# Shaping a nanobody against a clostridial 8-oxo-dGTP diphosphatase

A tyrosine on a helix near the C-terminus of 8-oxo-dGTP diphosphatase, an enzyme from Clostridia, lay at the centre of the site addressed by this nanobody. All structures and binding effects described here were computed, and none was measured.

Target sequence: MAEYWDIYNKNFEKINKRVKRGDKLEDDEYHLVINAWIVNSKGEFLITQRVATKPHPLMWECTGGSAIEGDNPLDACVREIKEEVGLDIDVKTARHIGTTIRYYKNCPDILDVWLFKSDADISEITIQEEEVNDVMWADKKKILDLHYAGKFEANAFFGDVISKSEF

Starting nanobody: QVQLQESGGGLVQAGGSLRLSCAASGNTDSIESYGWYRQAPGKEREFVAGIIQGDTIYADSVKGRFTISRDNAKNTVYLQMNSLKPEDTAVYYCAAIRIDGRLYYWGQGTQVTVSS

Co-folded model of the target and the binder:
Amino acid sequence: MAEYWDIYNKNFEKINKRVKRGDKLEDDEYHLVINAWIVNSKGEFLITQRVATKPHPLMWECTGGSAIEGDNPLDACVREIKEEVGLDIDVKTARHIGTTIRYYKNCPDILDVWLFKSDADISEITIQEEEVNDVMWADKKKILDLHYAGKFEANAFFGDVISKSEF
Amino acid sequence: QVQLQESGGGLVQAGGSLRLSCAASGNTDSIESYGWYRQAPGKEREFVAGIIQGDTIYADSVKGRFTISRDNAKNTVYLQMNSLKPEDTAVYYCAAIRIDGRLYYWGQGTQVTVSS
């Protein structure tokens, strides 16, 4: 079944248009992508490793993905978190980190970055094995080690999240 | 579209100090973090020190002896190297890592030689 994306303008407003996932977008048209960071009371972040068979194989990252038709940003975060790591995240803990535009050729997007809180134990995590190879709670040092080793997929606001986020 | 120029390398006696500089120019707004790496002859390039928004991280082999810092006004990253040892001899490279974490910009390197 085909997935559709709602289309946004540069001011982060939905316009009356949707496109099939993977189709070329026009100039001045954007789809919404979210990043959802999760931090626990120990100051650790939940990070996942991409499967070896997908692009950027075995890279570590926070949860993220494209919003689908009908999503607002928090809907997309909750859905992606549930799909990738099996958690029912509490939207009341959500904190907006930032929003920016990424100008990819033929598929520009709006990246919307959020932070959530959870003290779920690692035993409560259920990874989506088709997409996720491994998962861990990682402190700042571990994430920075991965980053400088070229093994962490950082995105906009990475520094803000890692350096300034507190439970 | 980011250019990095290292300077400050040279020959120094063991126990001595050197300060490396890395001047960044071009589209530096796209840069998330800076780091220093080094490569000794016949060895793989290894991480030395990194800086992101004032947070610093060091390889175990240099912790306590090296200090990374940044001057935002000059768009320059520094590596202060104290208590140098012969095993610190290498070409030192400045790196700038893009916001997406996948694209690295590298300088041409500056030689550091520590004589015993």

Residues are numbered sequentially along each chain, without an antibody numbering scheme. In the starting model, the tyrosine, target Y148, lay against nanobody F47, I57 and I97 and hydrogen-bonded with nanobody Y34, Y37 and I51. Beside it on the target were H147, a loop including G150 and E153 to A156, and a helix bearing F158, G159, D160 and S163.

Each variant was made from the running best, initially the starting nanobody, and compared with it. Mutated positions always belong to the nanobody.

## Variant 1: G50->R

G50, in CDR2, only grazed target Y148. With arginine there, the modelled interaction became much weaker. No reliable binding pose emerged. Glycine has no side chain, so it probably left room for the tyrosine that a long, charged arginine would take away.

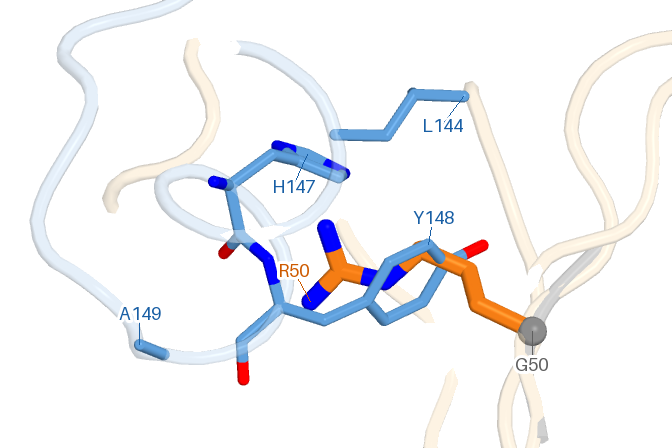
G50->R, overlaid on the earlier pose near target H147 and Y148, with the old residue gray, the new one orange and the target's residues blue. Each close-up shows one of several predicted models, with close polar atoms joined by dashes; a bond that most other predictions lack is treated as absent in the text.

## Variant 2: G35->W/G50->I

G35 in CDR1, like G50, made only slight contact with target Y148. The predicted effect of replacing both was strongly negative, and the nanobody could not be placed with confidence. Crowding around the tyrosine was a plausible cause, although neither mutation could be blamed individually.

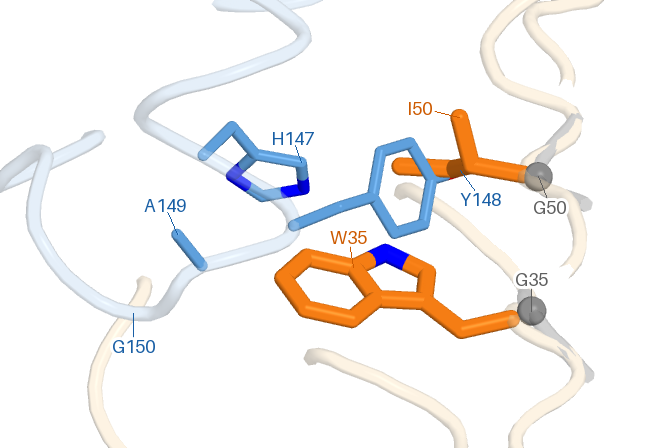
G35->W/G50->I, overlaid on the earlier pose beside target H147, Y148 and A149.

## Variant 3: S33->L/G101->L

S33 in CDR1 hydrogen-bonded to target H147, while G101 in CDR3 brushed target F152 and A154. The two leucines together were expected to hurt binding severely. The complex had no dependable geometry. Leucine lacks serine's hydroxyl and restricts a loop more than glycine does, so either change could have been responsible.

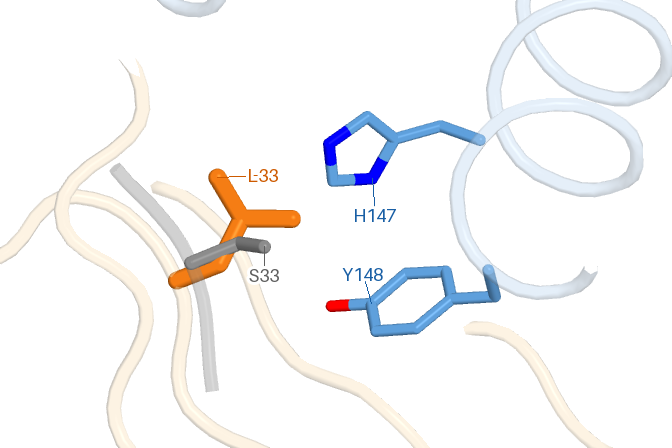
S33->L beside target H147 and Y148.

## Variant 4: E32->L/Q53->R

E32 in CDR1 rested on target F158 and hydrogen-bonded to the backbone of G159. Q53 in CDR2 lay against target G159 and hydrogen-bonded to D160. The modelled interaction got stronger, and this variant became the running best.

L32 gave up the hydrogen bond but packed against both H147 and F158, while R53 stayed on G159 and formed a salt bridge with D160. Elsewhere, nanobody Y104 gained a hydrogen bond to the backbone of target Y148, and nanobody I57 lost touch with target D145. A nonpolar side chain against two rings and a positive charge beside an aspartate both made chemical sense, but their contributions were not separated.

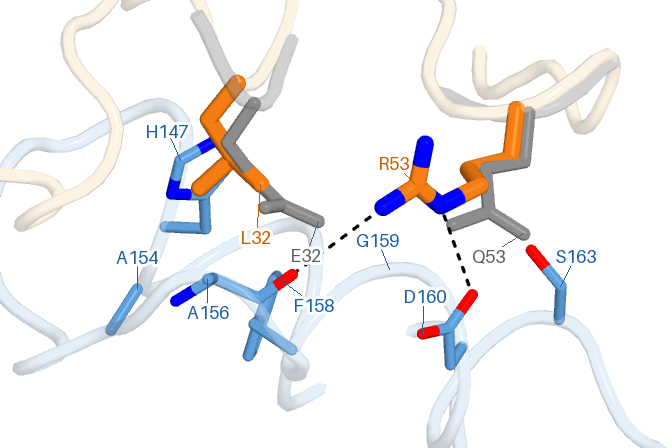
E32->L/Q53->R near target H147, F158, G159 and D160.

## Variant 5: G50->F

This mutation put an aromatic ring where CDR2's G50 had lightly touched target Y148. The modelled interface deteriorated sharply, leaving no credible pose. Since phenylalanine fared as arginine had, the likely problem was bulk rather than charge.

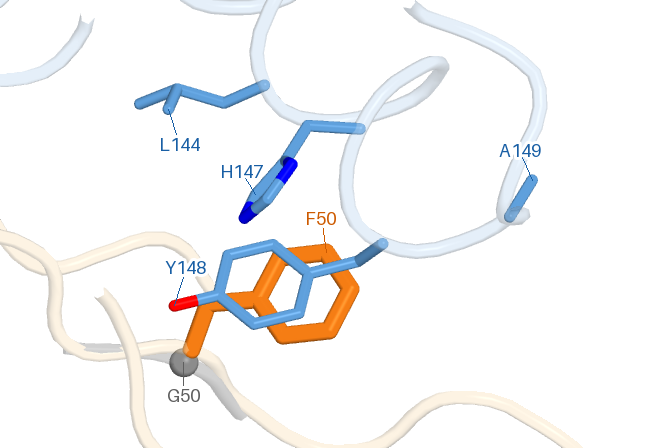
G50->F, overlaid on the earlier pose near target L144, H147 and Y148.

## Variant 6: D55->V

D55 in CDR2 formed a salt bridge with target K140 and both packed against and hydrogen-bonded to target S163. Valine was expected to help binding, and it was carried forward in the running best.

V55 kept only the packing against S163, while nanobody I57 regained its contact with target D145. The aspartate's polar bonds may not have repaid the cost of drawing its charge out of water. A salt bridge in a model therefore did not guarantee that a residue was the best choice.

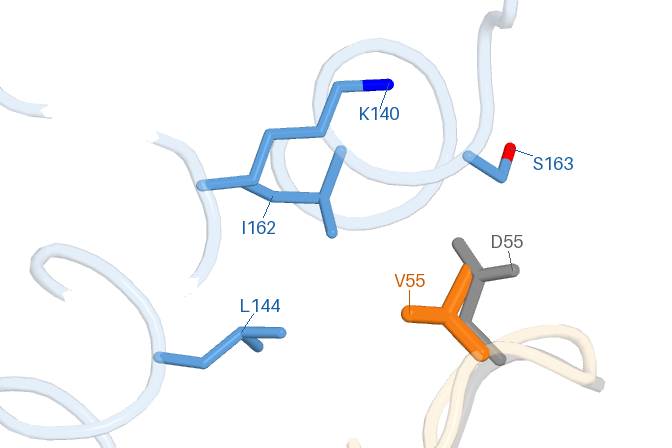
D55->V near target K140, L144 and S163.

## Variant 7: L32->F

L32 lay against target H147 and F158. Enlarging it to phenylalanine had a large negative predicted effect. F32 retained both contacts and also reached target A154 and G159, while nanobody Y104 stopped packing on target G150. The contacts alone did not explain so large a loss, though the rigid ring may have disturbed the fit nearby.

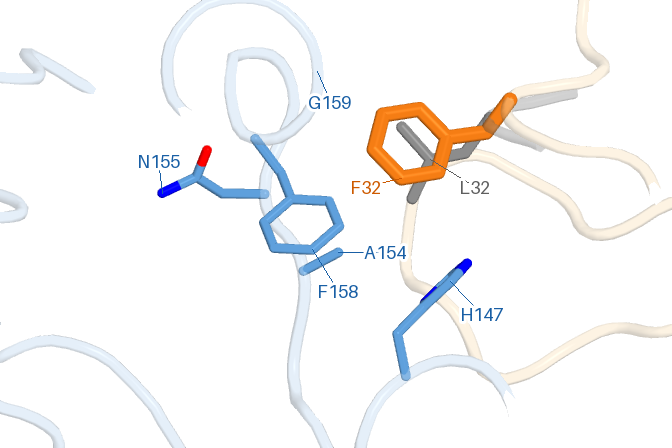
L32->F among target H147, A154, F158 and G159.

## Variant 8: R102->H/Y104->K

In CDR3, R102 touched target H56 and E153 and made a salt bridge with the latter. Y104 lay on target G150 and hydrogen-bonded to the backbone of H147 and G150. Changing both left the modelled interaction about as strong as before, so the running best was kept.

H102 still touched H56 and hydrogen-bonded to E153, whereas K104 only skimmed Y148 and G150. A backbone hydrogen bond between nanobody D100 and target A154 also disappeared. This part of the interface seemed tolerant, although opposing effects could have cancelled.

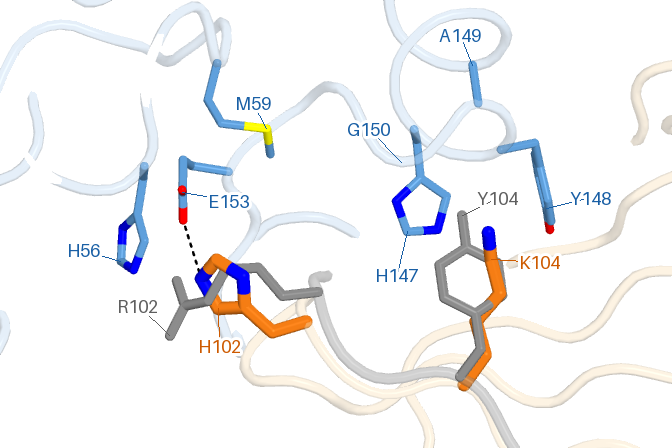
R102->H/Y104->K near target H56, H147, G150 and E153.

## Variant 9: I99->L

I99 in CDR3 packed against target A156. Swapping it for its isomer leucine had an essentially neutral predicted effect, and the mutation was not retained. L99 made only glancing contact with target A154, N155 and A156, suggesting that close side-chain packing mattered little here.

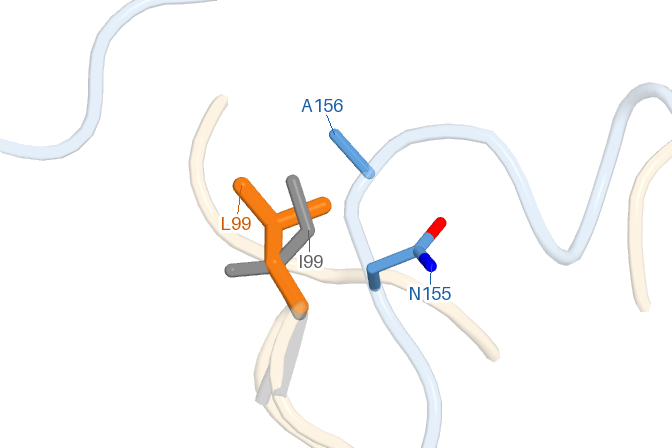
I99->L beside target N155 and A156.

## Variant 10: R53->Y

R53 lay on target G159 and paired with the charge of D160. With tyrosine in its place, the modelled interaction got weaker. Y53 kept the G159 contact but could not form the salt bridge, and the backbone bond from nanobody D100 to target A154 was lost too. This single mutation supported the idea that arginine's positive charge was useful.

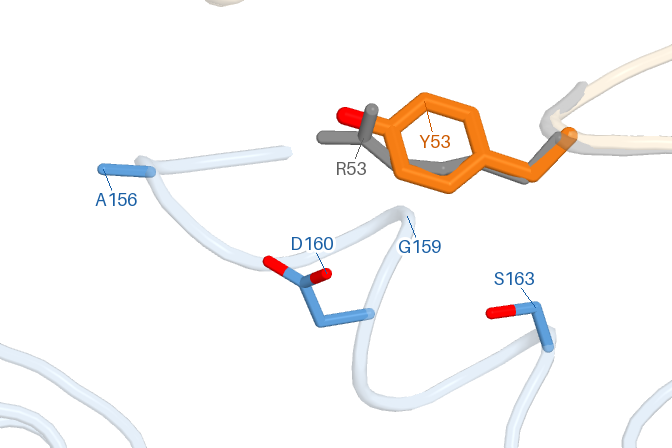
R53->Y near target G159 and D160.

## Variant 11: G35->L/R53->K

G35 sat just within reach of target Y148, and R53 supplied the salt bridge to target D160. The predicted effect of the pair was heavily negative, with no trustworthy pose. Lysine preserved the charge, which made crowding by L35 the likelier cause, but neither mutation was tested alone.

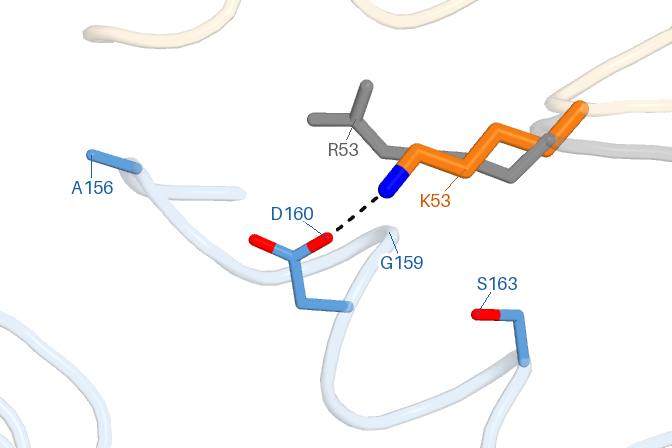
R53->K near target G159 and D160.

## Variant 12: S33->W

S33 hydrogen-bonded to target H147 and lay against Y148. Tryptophan was expected to hurt binding greatly, and the model found no convincing arrangement of the two proteins. Serine probably fitted a tight space where a large ring could neither be accommodated nor reproduce the hydroxyl's bond.

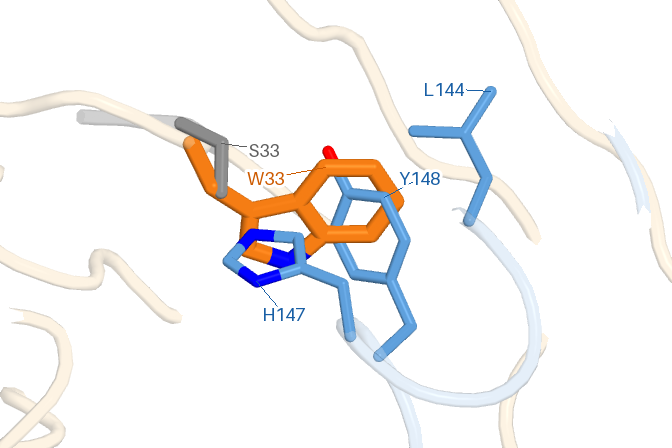
S33->W, overlaid on the earlier pose near target L144, H147 and Y148.

## Variant 13: I99->W

Here tryptophan replaced the isoleucine that rested on target A156. The modelled interface neither improved nor deteriorated appreciably, and I99 stayed. W99 packed against the nanobody's own Y104 and made a backbone-to-backbone hydrogen bond with target N155. Such a bond needs no particular side chain, which may explain why this position accepted both leucine and tryptophan.

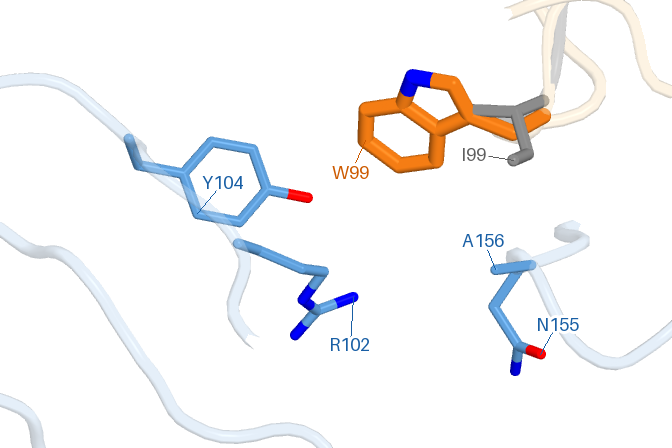
I99->W near target N155 and A156.

## Variant 14: L32->E/R53->W

L32 packed on target H147 and F158, while R53 contacted target G159 and D160. Replacing both made the modelled interaction far weaker.

The restored E32 held no stable contact with the target, and W53 touched G159 without a salt bridge. Nanobody I52, I97 and I99 lost their packing on target G159, H147 and A156, respectively. Nanobody S33 gained contacts with target H147 and Y148, and nanobody R102 a hydrogen bond to target H56, but these evidently did not compensate. Glutamate had contacted the target in the starting design, so the combination may have shifted the fit.

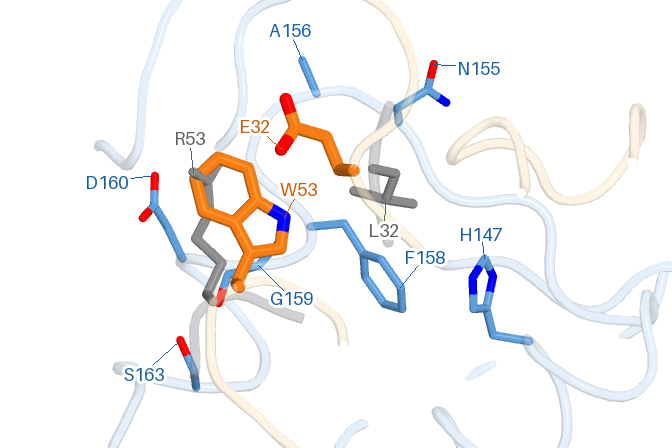
L32->E/R53->W near target H147, F158, G159 and D160.

## Variant 15: Y104->F

Y104 rested on target G150 and hydrogen-bonded to the backbone of H147 and G150. When its hydroxyl was removed, the modelled interface improved, making this variant the running best.

F104 packed against target Y148 and G150. Nanobody S33 gained packing on target H147, and nanobody R102 gained a hydrogen bond to target H56 and contact with M59, although nanobody I57 again left target D145. Freed from the hydroxyl's bonding geometry, the ring may have settled more comfortably. The neutral result of the variant containing K104 also suggested that those bonds were dispensable.

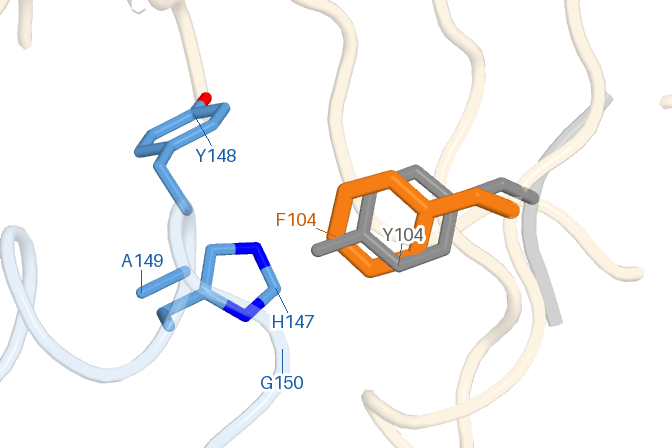
Y104->F beside target H147, Y148 and G150.

## Variant 16: S33->K/V55->P

S33 touched target H147 and Y148 and hydrogen-bonded to the histidine, while V55 lay against target S163. The predicted effect of the two mutations was severely negative, and the pose became uncertain. Lysine may have been too long for position 33, or proline may have distorted CDR2.

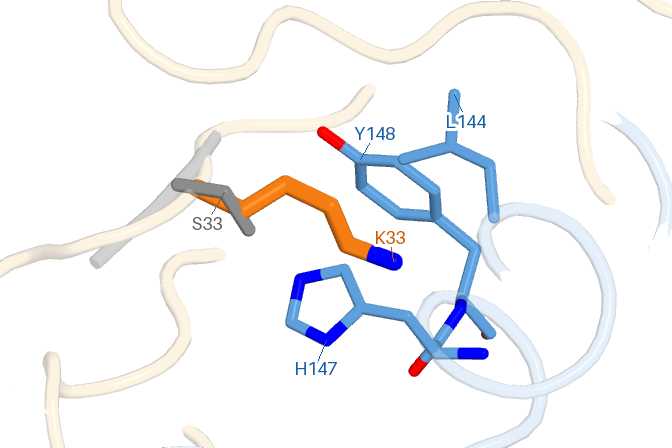
S33->K, overlaid on the earlier pose near target H147 and Y148.

## Variant 17: S33->R/Y34->F

S33 was nestled against target H147 and Y148, and the backbone of neighbouring Y34 hydrogen-bonded to Y148. The modelled interface deteriorated drastically, with no well-defined complex. Phenylalanine could in principle keep a backbone bond, so suspicion fell on R33, in line with the other enlargements of S33. The pairing left that unproven.

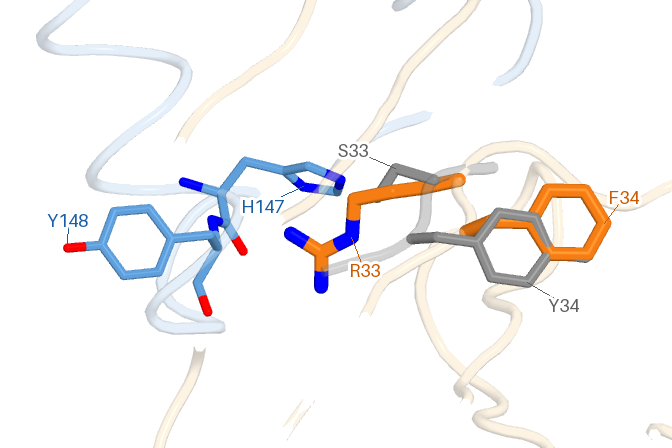
S33->R/Y34->F beside target H147 and Y148.

## What the target wants from a binder

The best design overall was variant 15, which carried E32->L/Q53->R/D55->V/Y104->F. Its modelled interaction was much stronger than that of the starting nanobody, and its interface was predicted with confidence.

Final nanobody: QVQLQESGGGLVQAGGSLRLSCAASGNTDSILSYGWYRQAPGKEREFVAGIIRGVTIYADSVKGRFTISRDNAKNTVYLQMNSLKPEDTAVYYCAAIRIDGRLFYWGQGTQVTVSS

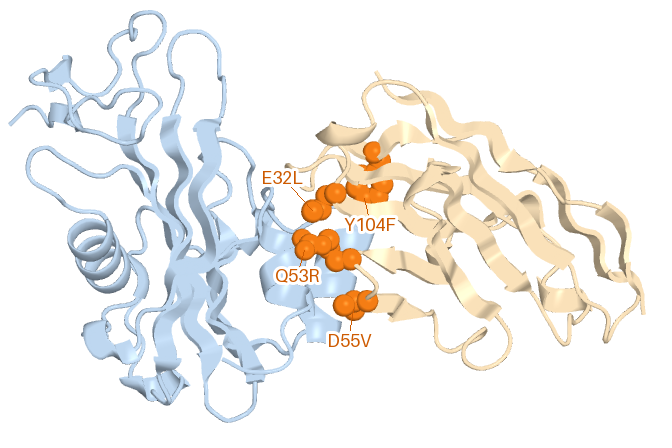
The final complex, with the target pale blue, the nanobody pale orange and the side chains that differ from the start shown as orange spheres.

The predictions favored a close enclosure for target Y148 and H147. Nanobody F47, I57, I97 and F104 supplied nonpolar packing, while Y37 and the backbones of Y34 and I51 supplied hydrogen bonds. Of these, only positions 34 and 104 were varied, so the importance of the rest was inferred from the structure. Nearby, the models preferred serine at nanobody position 33 and glycine at 35 and 50, although position 35 was changed only in pairs.

Around this core, the predictions favored leucine at nanobody position 32 against target H147 and F158, arginine at 53 opposite target D160, valine at 55 against target S163, and phenylalanine at 104 beside target Y148 and G150. Nanobody position 99 was permissive, and 102 appeared to accept histidine as well as arginine near target E153.

The changes to avoid, according to the models, were added bulk at nanobody positions 33, 35 and 50, phenylalanine at 32, and an uncharged aromatic in place of R53.